Substitutions in a minibinder against a Chloroflexota VOC domain

A tryptophan, the only one in the target, sits in a loop beside the strands that form the binding site. The target was a VOC domain-containing protein from a Chloroflexota bacterium, and the binder was a 65-residue miniprotein. All structures and changes in binding described here were computed, and none was measured.

Target sequence: MIKAVSALRLAVADVERSLNFYKQLGFQEIPGDGPAREVRSNWFRIRLEKRESERGSTGLRVCISVDDVDDYAKHLKSKRIRISREAAGKSEELVIADPDGYSLLFFATKGIAQKGEASHRPRS

Starting binder: GKSFEIVDTKEKIERFYNGKLLASYDKKTGELDLFIDEDVYLEMMEEVESGFNWIEEFLEYLKSQ

The two are predicted to dock like this:
Amino acid sequence: MIKAVSALRLAVADVERSLNFYKQLGFQEIPGDGPAREVRSNWFRIRLEKRESERGSTGLRVCISVDDVDDYAKHLKSKRIRISREAAGKSEELVIADPDGYSLLFFATKGIAQKGEASHRPRS
Amino acid sequence: GKSFEIVDTKEKIERFYNGKLLASYDKKTGELDLFIDEDVYLEMMEEVESGFNWIEEFLEYLKSQ
Repeated sequence: MIKAVSALRLAVADVERSLNFYKQLGFQEIPGDGPAREVRSNWFRIRLEKRESERGSTGLRVCISVDDVDDYAKHLKSKRIRISREAAGKSEELVIADPDGYSLLFFATKGIAQKGEASHRPRS
Repeated sequence: GKSFEIVDTKEKIERFYNGKLLASYDKKTGELDLFIDEDVYLEMMEEVESGFNWIEEFLEYLKSQ
């Protein structure tokens, strides 16, 4: 029985490359055993597993809160990570792709969407 | 769930805890966004009673669509 979402498994082409990328994002490396490696942010884990094919697309995107989106954008730029924006004219979210094309979204913890602000999030 | 809510619209299915977004499913693309915020999760962990699994319940709801 699943109690909470605690880990994500990603199929990657190069485990070391992906490990370094997630460390640049601010994840901490969990000392590993065997060919798969893990990183974490508190309780949330990402397990990186080498796969020869079938990489870069899932039905799931992880959206992670940060204290300040502008400060985090400066951090990502200092690591030369390219950032895409989600909404036209709004800079409340940052979208990046990892080395295998998995999408990650970052949002301000104070900007987490509230029920009733829109019955669905418009594309704005 | 006691403080958990689902808002099901034409375009999206969203899961909330105390009005704060936990997950958003896009009906057109089939993509699921999982919103991970430490404060919301800590609040939720303190309130979650034994045996309730919001993510399993939400995934079952999505499958029934």

In the starting model, the binder's fourth strand, from L32 to I36, paired with the target backbone from G59 to S65. Helix 1 of the binder lay against target N42 and W43, and its first three strands met the target's C-terminal tail around K115. Every substitution was made in the binder, and each mutant was compared with its parent, the best design up to that point.

Mutant 1. The model said that E5N with M45L weakened the interface. In strand 1, E5 had formed a salt bridge with target K115, whereas the shorter, neutral asparagine lay against target R121. In helix 1, M45 had rested on target W43, but the leucine only grazed target K3. The pose shifted, and binder G19 and L21 lost their backbone hydrogen bonds to the tail. Either the missing charge pair or the lost tryptophan contact could have been responsible. The parent was kept.

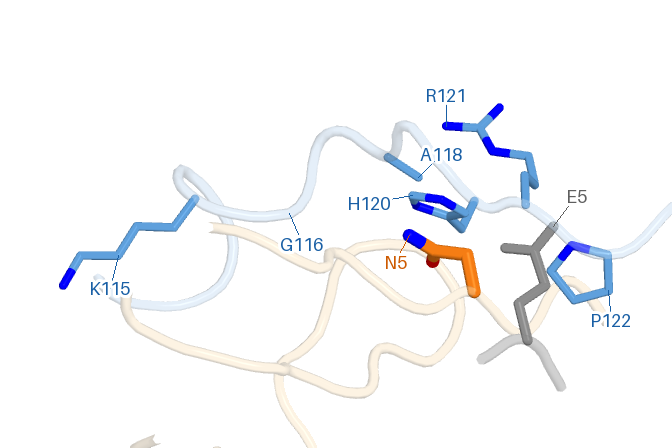
E5N near target K115, H120 and R121, with the old side chain in gray, the new one in orange and target residues in blue. Here and below, any dashes link polar atoms that lie close in one sampled model; the description keeps to bonds found in a majority of the models.

Mutant 2. In the D33N and I36V variant, the predicted interaction was greatly weakened. Both positions lay in the pairing strand, where D33 had made a salt bridge with target R61 and I36 had sat against target W43 and F44. Asparagine removed the charge, and valine offered less hydrophobic surface. The model could no longer place the binder reliably, and the two effects could not be separated.

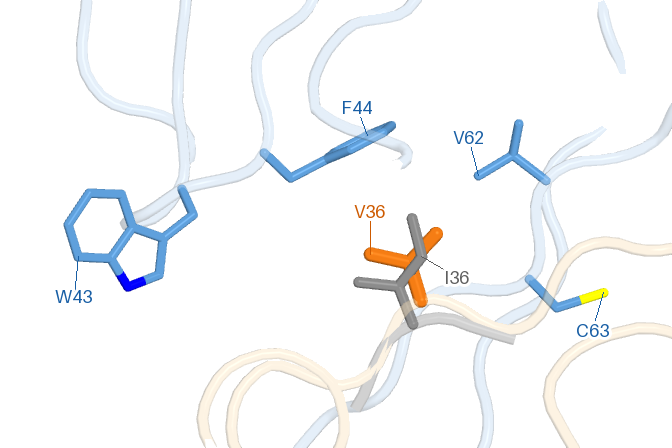
I36V beside target W43, F44, V62 and C63.

Mutant 3. The binder carrying E31N and E46K outperformed the parent in predicted binding. Position 31, early in strand 4, only brushed target G59 with either side chain, and position 46 in helix 1 had no lasting contact before or after. Elsewhere, binder L34 gained contact with target L60, and binder I36 with target I64. The pair made the binder less negative, but the local contacts did not explain the gain. Both substitutions were carried forward.

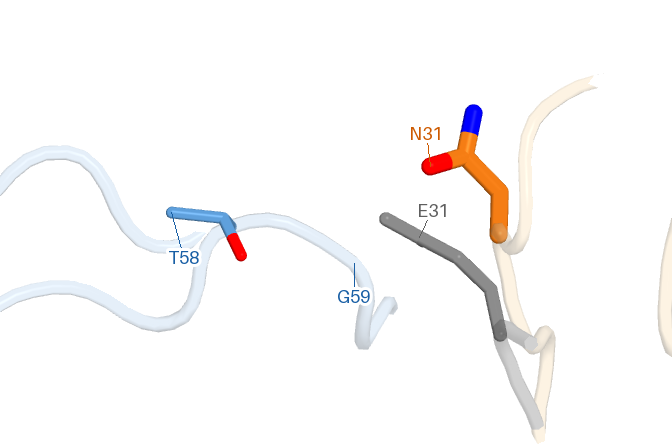
E31N next to target T58 and G59.

Mutant 4. I36M with Y41F was predicted to weaken binding severely. I36 had fitted against target F44 and I64 while its backbone bonded to target C63 and S65, and Y41 in helix 1 had leaned on target W43. One substitution exchanged a branched side chain for a flexible one, and the other removed a hydroxyl from the ring. No dependable complex emerged to show which mattered, and neither was retained.

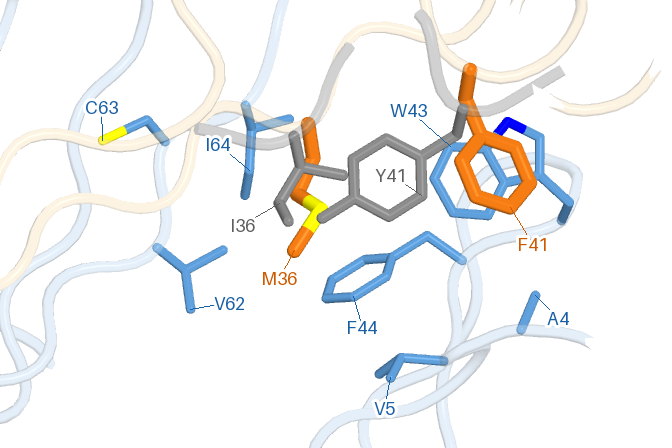
I36M and Y41F among target V5, W43, F44 and I64.

Mutant 5. The model said that I36M alone weakened the interface severely. The binder again had no well-defined position, so methionine was enough to produce the loss without Y41F. Isoleucine branches close to the backbone, which suits a strand, and its compact shape probably fitted target F44 and I64 better than a longer chain could. Together with the valine mutant, this suggested that hydrophobicity alone was insufficient here.

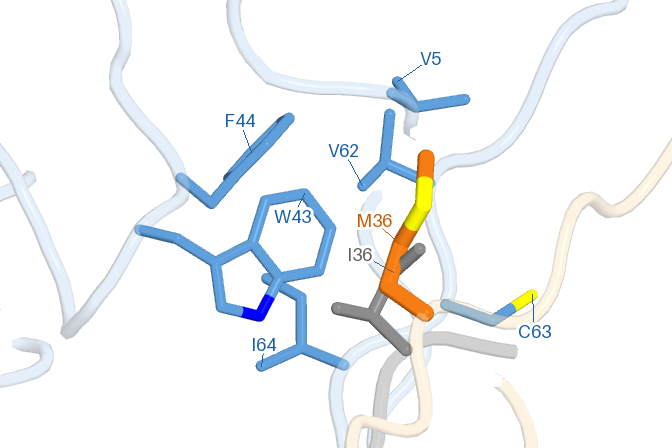
I36M beside target W43, F44, V62 and I64.

Mutant 6. In the E38P variant, the modelled interaction was weakened. At the start of helix 1, E38 had hydrogen-bonded to target N42. Proline lay against target W43 instead, and its side chain could make no such bond. The pose moved, separating binder I36 from target I64 and binder D37 from target I112. New contacts with target A4 and V5 apparently did not compensate, and the parent stayed.

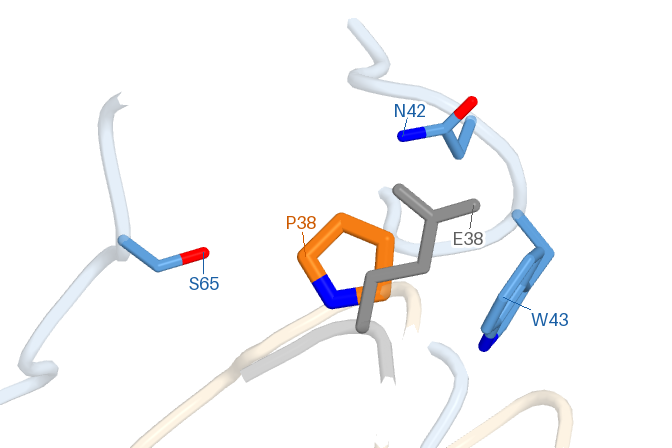
E38P near target N42, W43 and S65.

Mutant 7. The binder carrying D33M fell far below the parent in predicted binding. The aspartate had lain against target R61 and C63, pairing its charge with the arginine. Methionine could supply nonpolar contact but no salt bridge, and the model found no convincing way to dock it. This single substitution showed how sensitive the position was, most likely because the charge pair helped hold the strands in register.

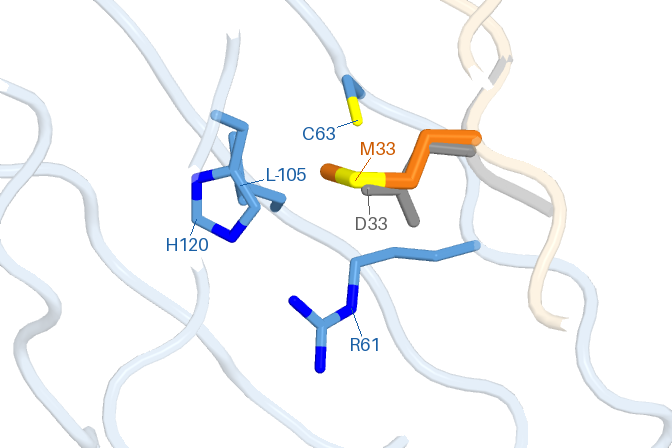
D33M facing target R61, C63, L105 and H120.

Mutant 8. L21F with E38D was predicted to weaken binding sharply. In strand 3, L21 had touched target A113 and shared a backbone hydrogen bond with it, while E38 had reached target N42. The phenyl ring may have crowded the tail, or the shorter acid may have fallen short of the asparagine. The bound arrangement was too uncertain to test either idea, and both substitutions were dropped.

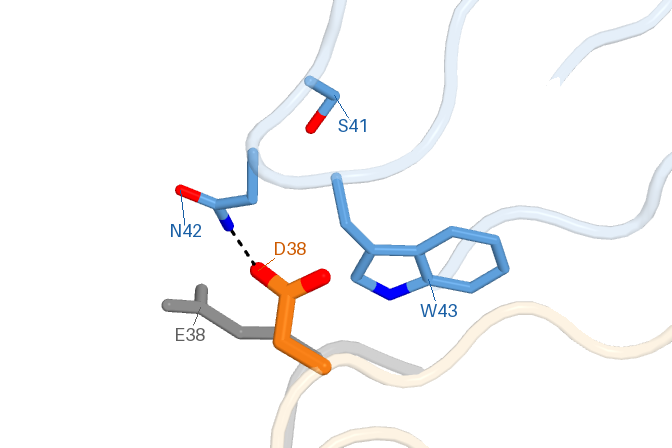
E38D near target S41, N42 and W43.

Mutant 9. The model said that F16R with G30H greatly weakened the interface. F16 in strand 2 had offered a flat surface to target K115, whereas arginine hydrogen-bonded to that residue's backbone. Position 30 barely reached target G59 as either glycine or histidine. The pose shifted, breaking the salt bridge from binder E5 to target K115 and the backbone bond from binder G19. A positive charge beside the lysine may have unsettled the tail, although replacing the flexible glycine could also have strained the binder.

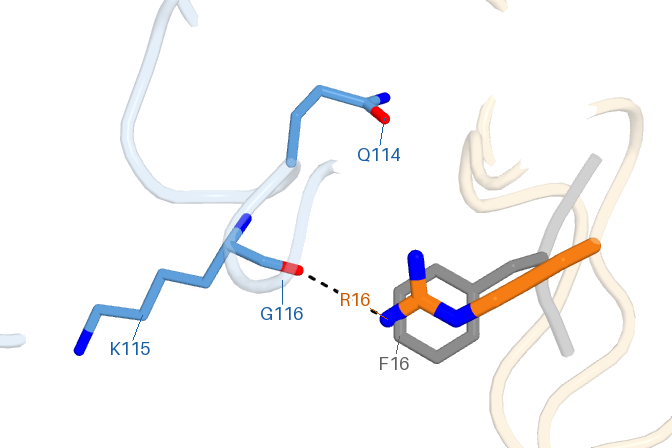
F16R beside target Q114, K115 and G116.

Mutant 10. In the E49P variant, the predicted interaction was essentially preserved. This position lay in the loop after helix 1, and neither side chain made lasting contact with the target. The loop appeared to accept both a stiffer backbone and the loss of a charge. With no clear gain, the parent was kept.

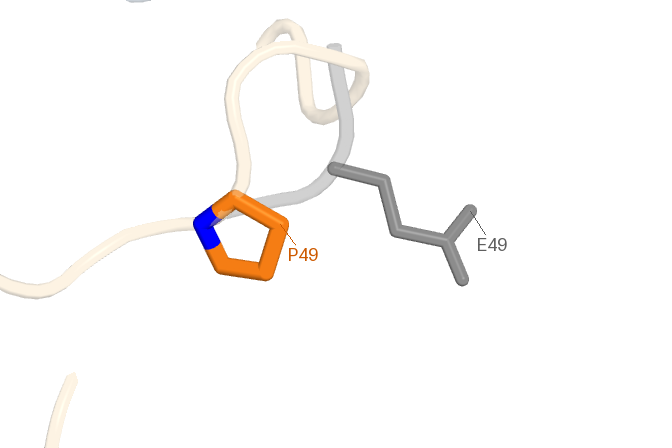
E49P, with no target residue near enough to be drawn.

Mutant 11. The binder carrying E38H outperformed the parent in modelled binding. Histidine kept the hydrogen bond to target N42 and added contact with target W43. Its ring is both polar and aromatic, so it could plausibly do what glutamate and proline had each done only in part. Farther along the binder, M44 met target V5, and N53 touched target S6 and bonded to the backbone of target A7. E38H joined E31N and E46K in the new parent.

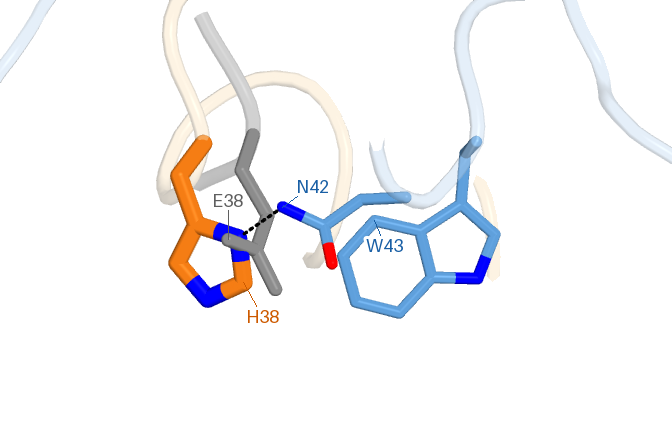
E38H beside target N42 and W43.

Mutant 12. D33E with D37E was predicted to weaken binding drastically. D33 had paired with target R61, and D37, in the loop after strand 4, had hydrogen-bonded to target S65 and T109. Both substitutions kept the charge and added one methylene, yet the model could not settle on a complex. Side-chain length therefore seemed to matter at one or both positions.

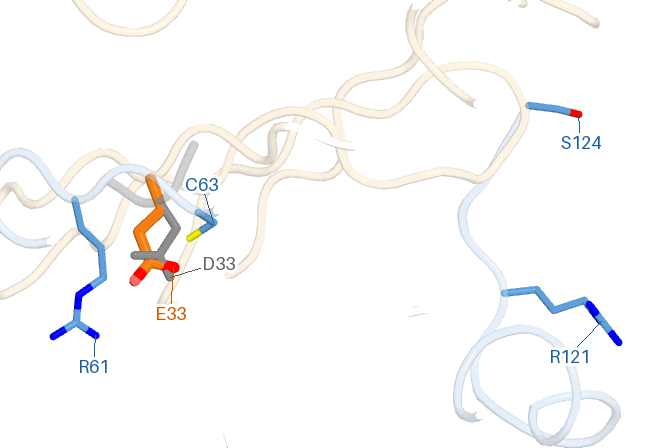
D33E near target R61, C63 and R121.

Mutant 13. The model said that E5I with D37S weakened the interface substantially. Isoleucine gave up the salt bridge to target K115 and rested on target H120. Serine kept the hydrogen bond to target T109 but lost the aspartate's contacts with target S65 and I112. The pose shifted, and binder G19 and L21 lost their backbone bonds to the tail. The same bonds had gone in mutant 1, which hinted that E5 helped hold this arrangement, though it was never changed alone.

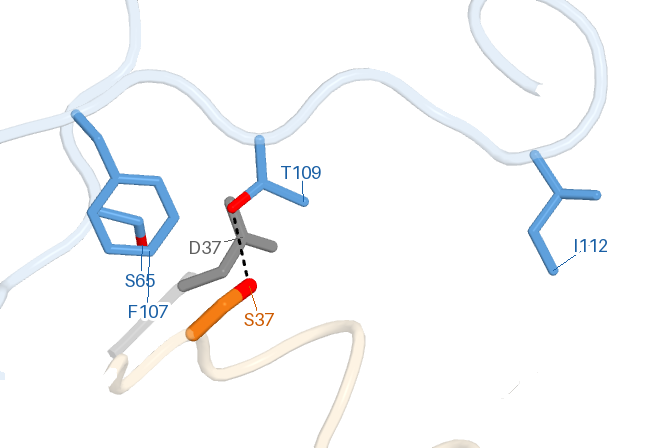
D37S among target S65, F107, T109 and I112.

Mutant 14. In the M44L and N53E variant, the computed interaction was greatly weakened. M44 in helix 1 had touched target V5, while leucine found no steady partner. N53, in the loop before helix 2, had lain along target S6 and A7 and bonded to the backbone of the latter, but glutamate only skimmed target I2. In the shifted pose, binder L34 lost target L8 and binder I36 lost target I64. Both new side chains seemed less suited to the target's first strand, and the parent stayed.

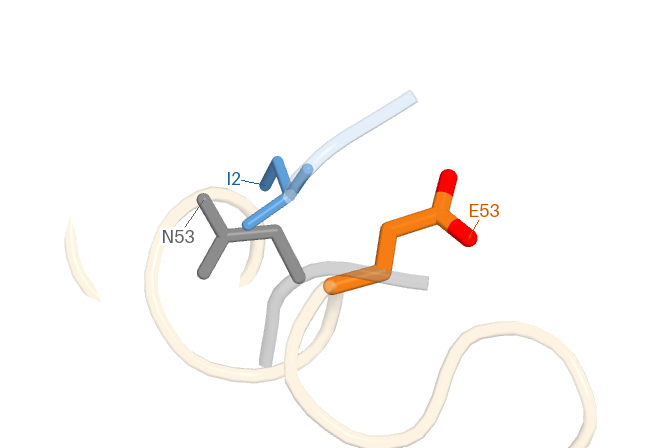
N53E near target I2, with the old binder laid onto the new pose.

Mutant 15. The binder carrying F35I and E49P surpassed the parent in predicted binding. In strand 4, F35 had contacted target C63, F107 and I112, while the smaller isoleucine sat against target F107 and P122. Position 49 remained out of contact. The tail changed partners, with target K115 leaving binder E5, F16 and G19. Binder K20 met target S119, and binder E14 formed a salt bridge with target R121, despite the like charge of binder K12 nearby. Since E49P alone had made little difference in an earlier parent, F35I was the likelier cause, perhaps by making room for the tail. Both were carried forward.

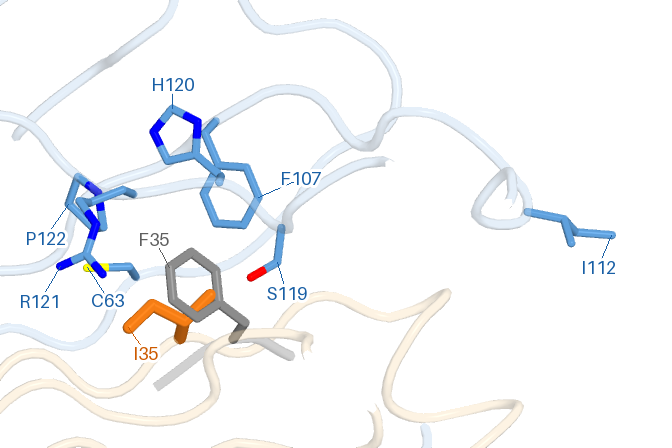
F35I among target C63, F107, I112 and P122.

Mutant 16. V48L with S50R left predicted binding about unchanged. Both lay in the loop after helix 1. Leucine grazed target A4 where valine had made no steady contact, and arginine lay against target K3, which serine had only brushed. These peripheral contacts apparently added little, and the pair was not adopted.

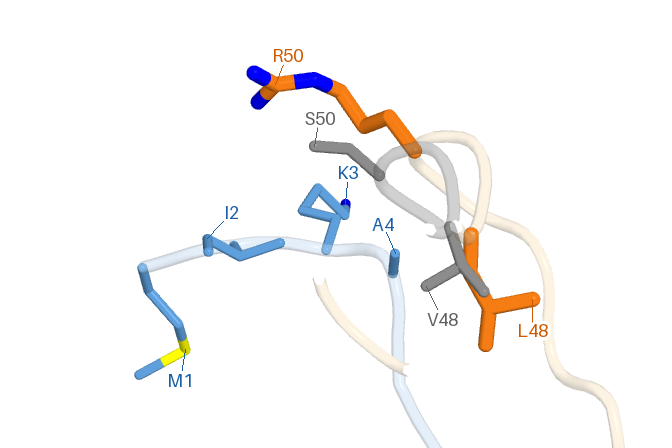
V48L and S50R near target M1, I2, K3 and A4.

Mutant 17. The model said that E56K weakened the interface severely. In the parent, this helix 2 glutamate formed a salt bridge with target R9. Lysine reversed the charge, and no reliable bound pose remained. Replacing attraction with repulsion beside the arginine was the simplest explanation.

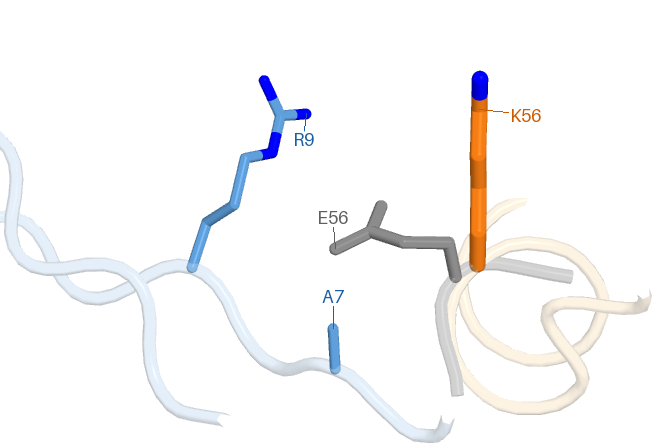
E56K near target A7 and R9, with the variant laid onto the parent's pose.

Mutant 18. In the D33E and M44L variant, the predicted interaction was greatly weakened. D33 had by now added target P122 to its contacts with target R61 and C63, whereas M44 only just reached target S6. The model could not position the mutant with any certainty. As in mutant 12, a longer acid may have fitted poorly at position 33, but M44L had also appeared in a much poorer mutant, so the cause remained open.

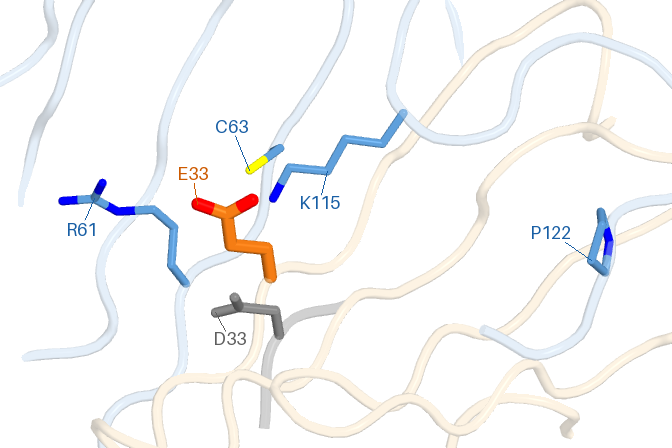
D33E among target R61, C63, K115 and P122.

Mutant 19. The binder carrying V48F and N53D matched the parent in predicted binding. Position 48 made no lasting contact with either side chain. Aspartate kept the hydrogen bond to the backbone of target A7, touched target S6 and added a backbone bond with target V5, while binder H38 traded contacts with target S41 and N42 for W43. Aspartate is the same length as asparagine, which may explain why it kept a bond that glutamate had lost. The parent was kept.

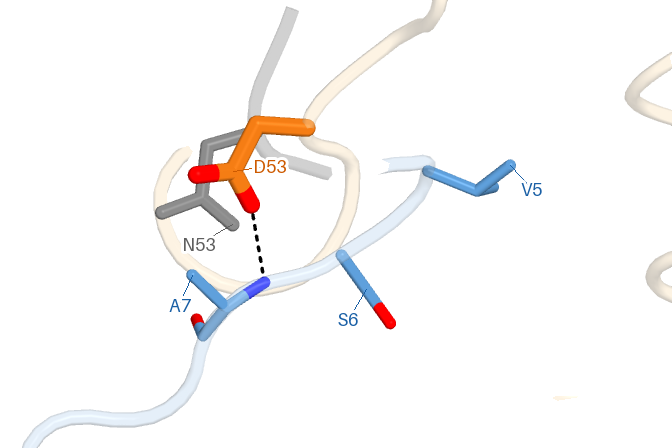
N53D along target V5, S6 and A7.

The best design was mutant 15, carrying E31N, F35I, E38H, E46K and E49P. Its interface was modelled with confidence, and its predicted binding was far better than that of the starting binder.

Final binder: GKSFEIVDTKEKIERFYNGKLLASYDKKTGNLDLIIDHDVYLEMMKEVPSGFNWIEEFLEYLKSQ

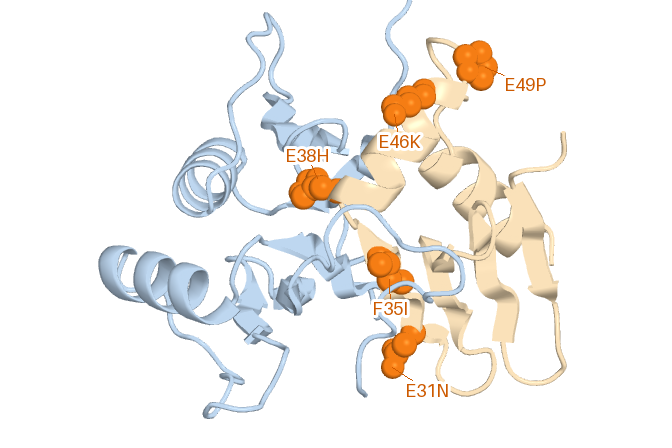
The final complex, with the target in pale blue, the binder in pale orange and the side chains that differ from the start as orange spheres.

The predictions favored a binder built around a strand, L32 to I36, paired with the target backbone from G59 to S65. On that strand they favored aspartate at 33 facing target R61, isoleucine at 36 against target F44 and I64, and probably isoleucine over phenylalanine at 35 beside target F107 and P122. Around it, they favored a polar ring at 38 for the target loop from S41 to W43, a short polar side chain at 53 for the backbone of target A7, and an acid at 56 opposite target R9. The target's tail took more than one arrangement, with an acid on the binder meeting either K115 or R121.

The clearest things to avoid were methionine at 33 or 36, proline at 38 and a positive charge at 56. Even conservative substitutions at 33, 36 and 37 accompanied large predicted losses, although those came in pairs. Binder positions 48 to 50 accepted varied side chains and offered little predicted gain.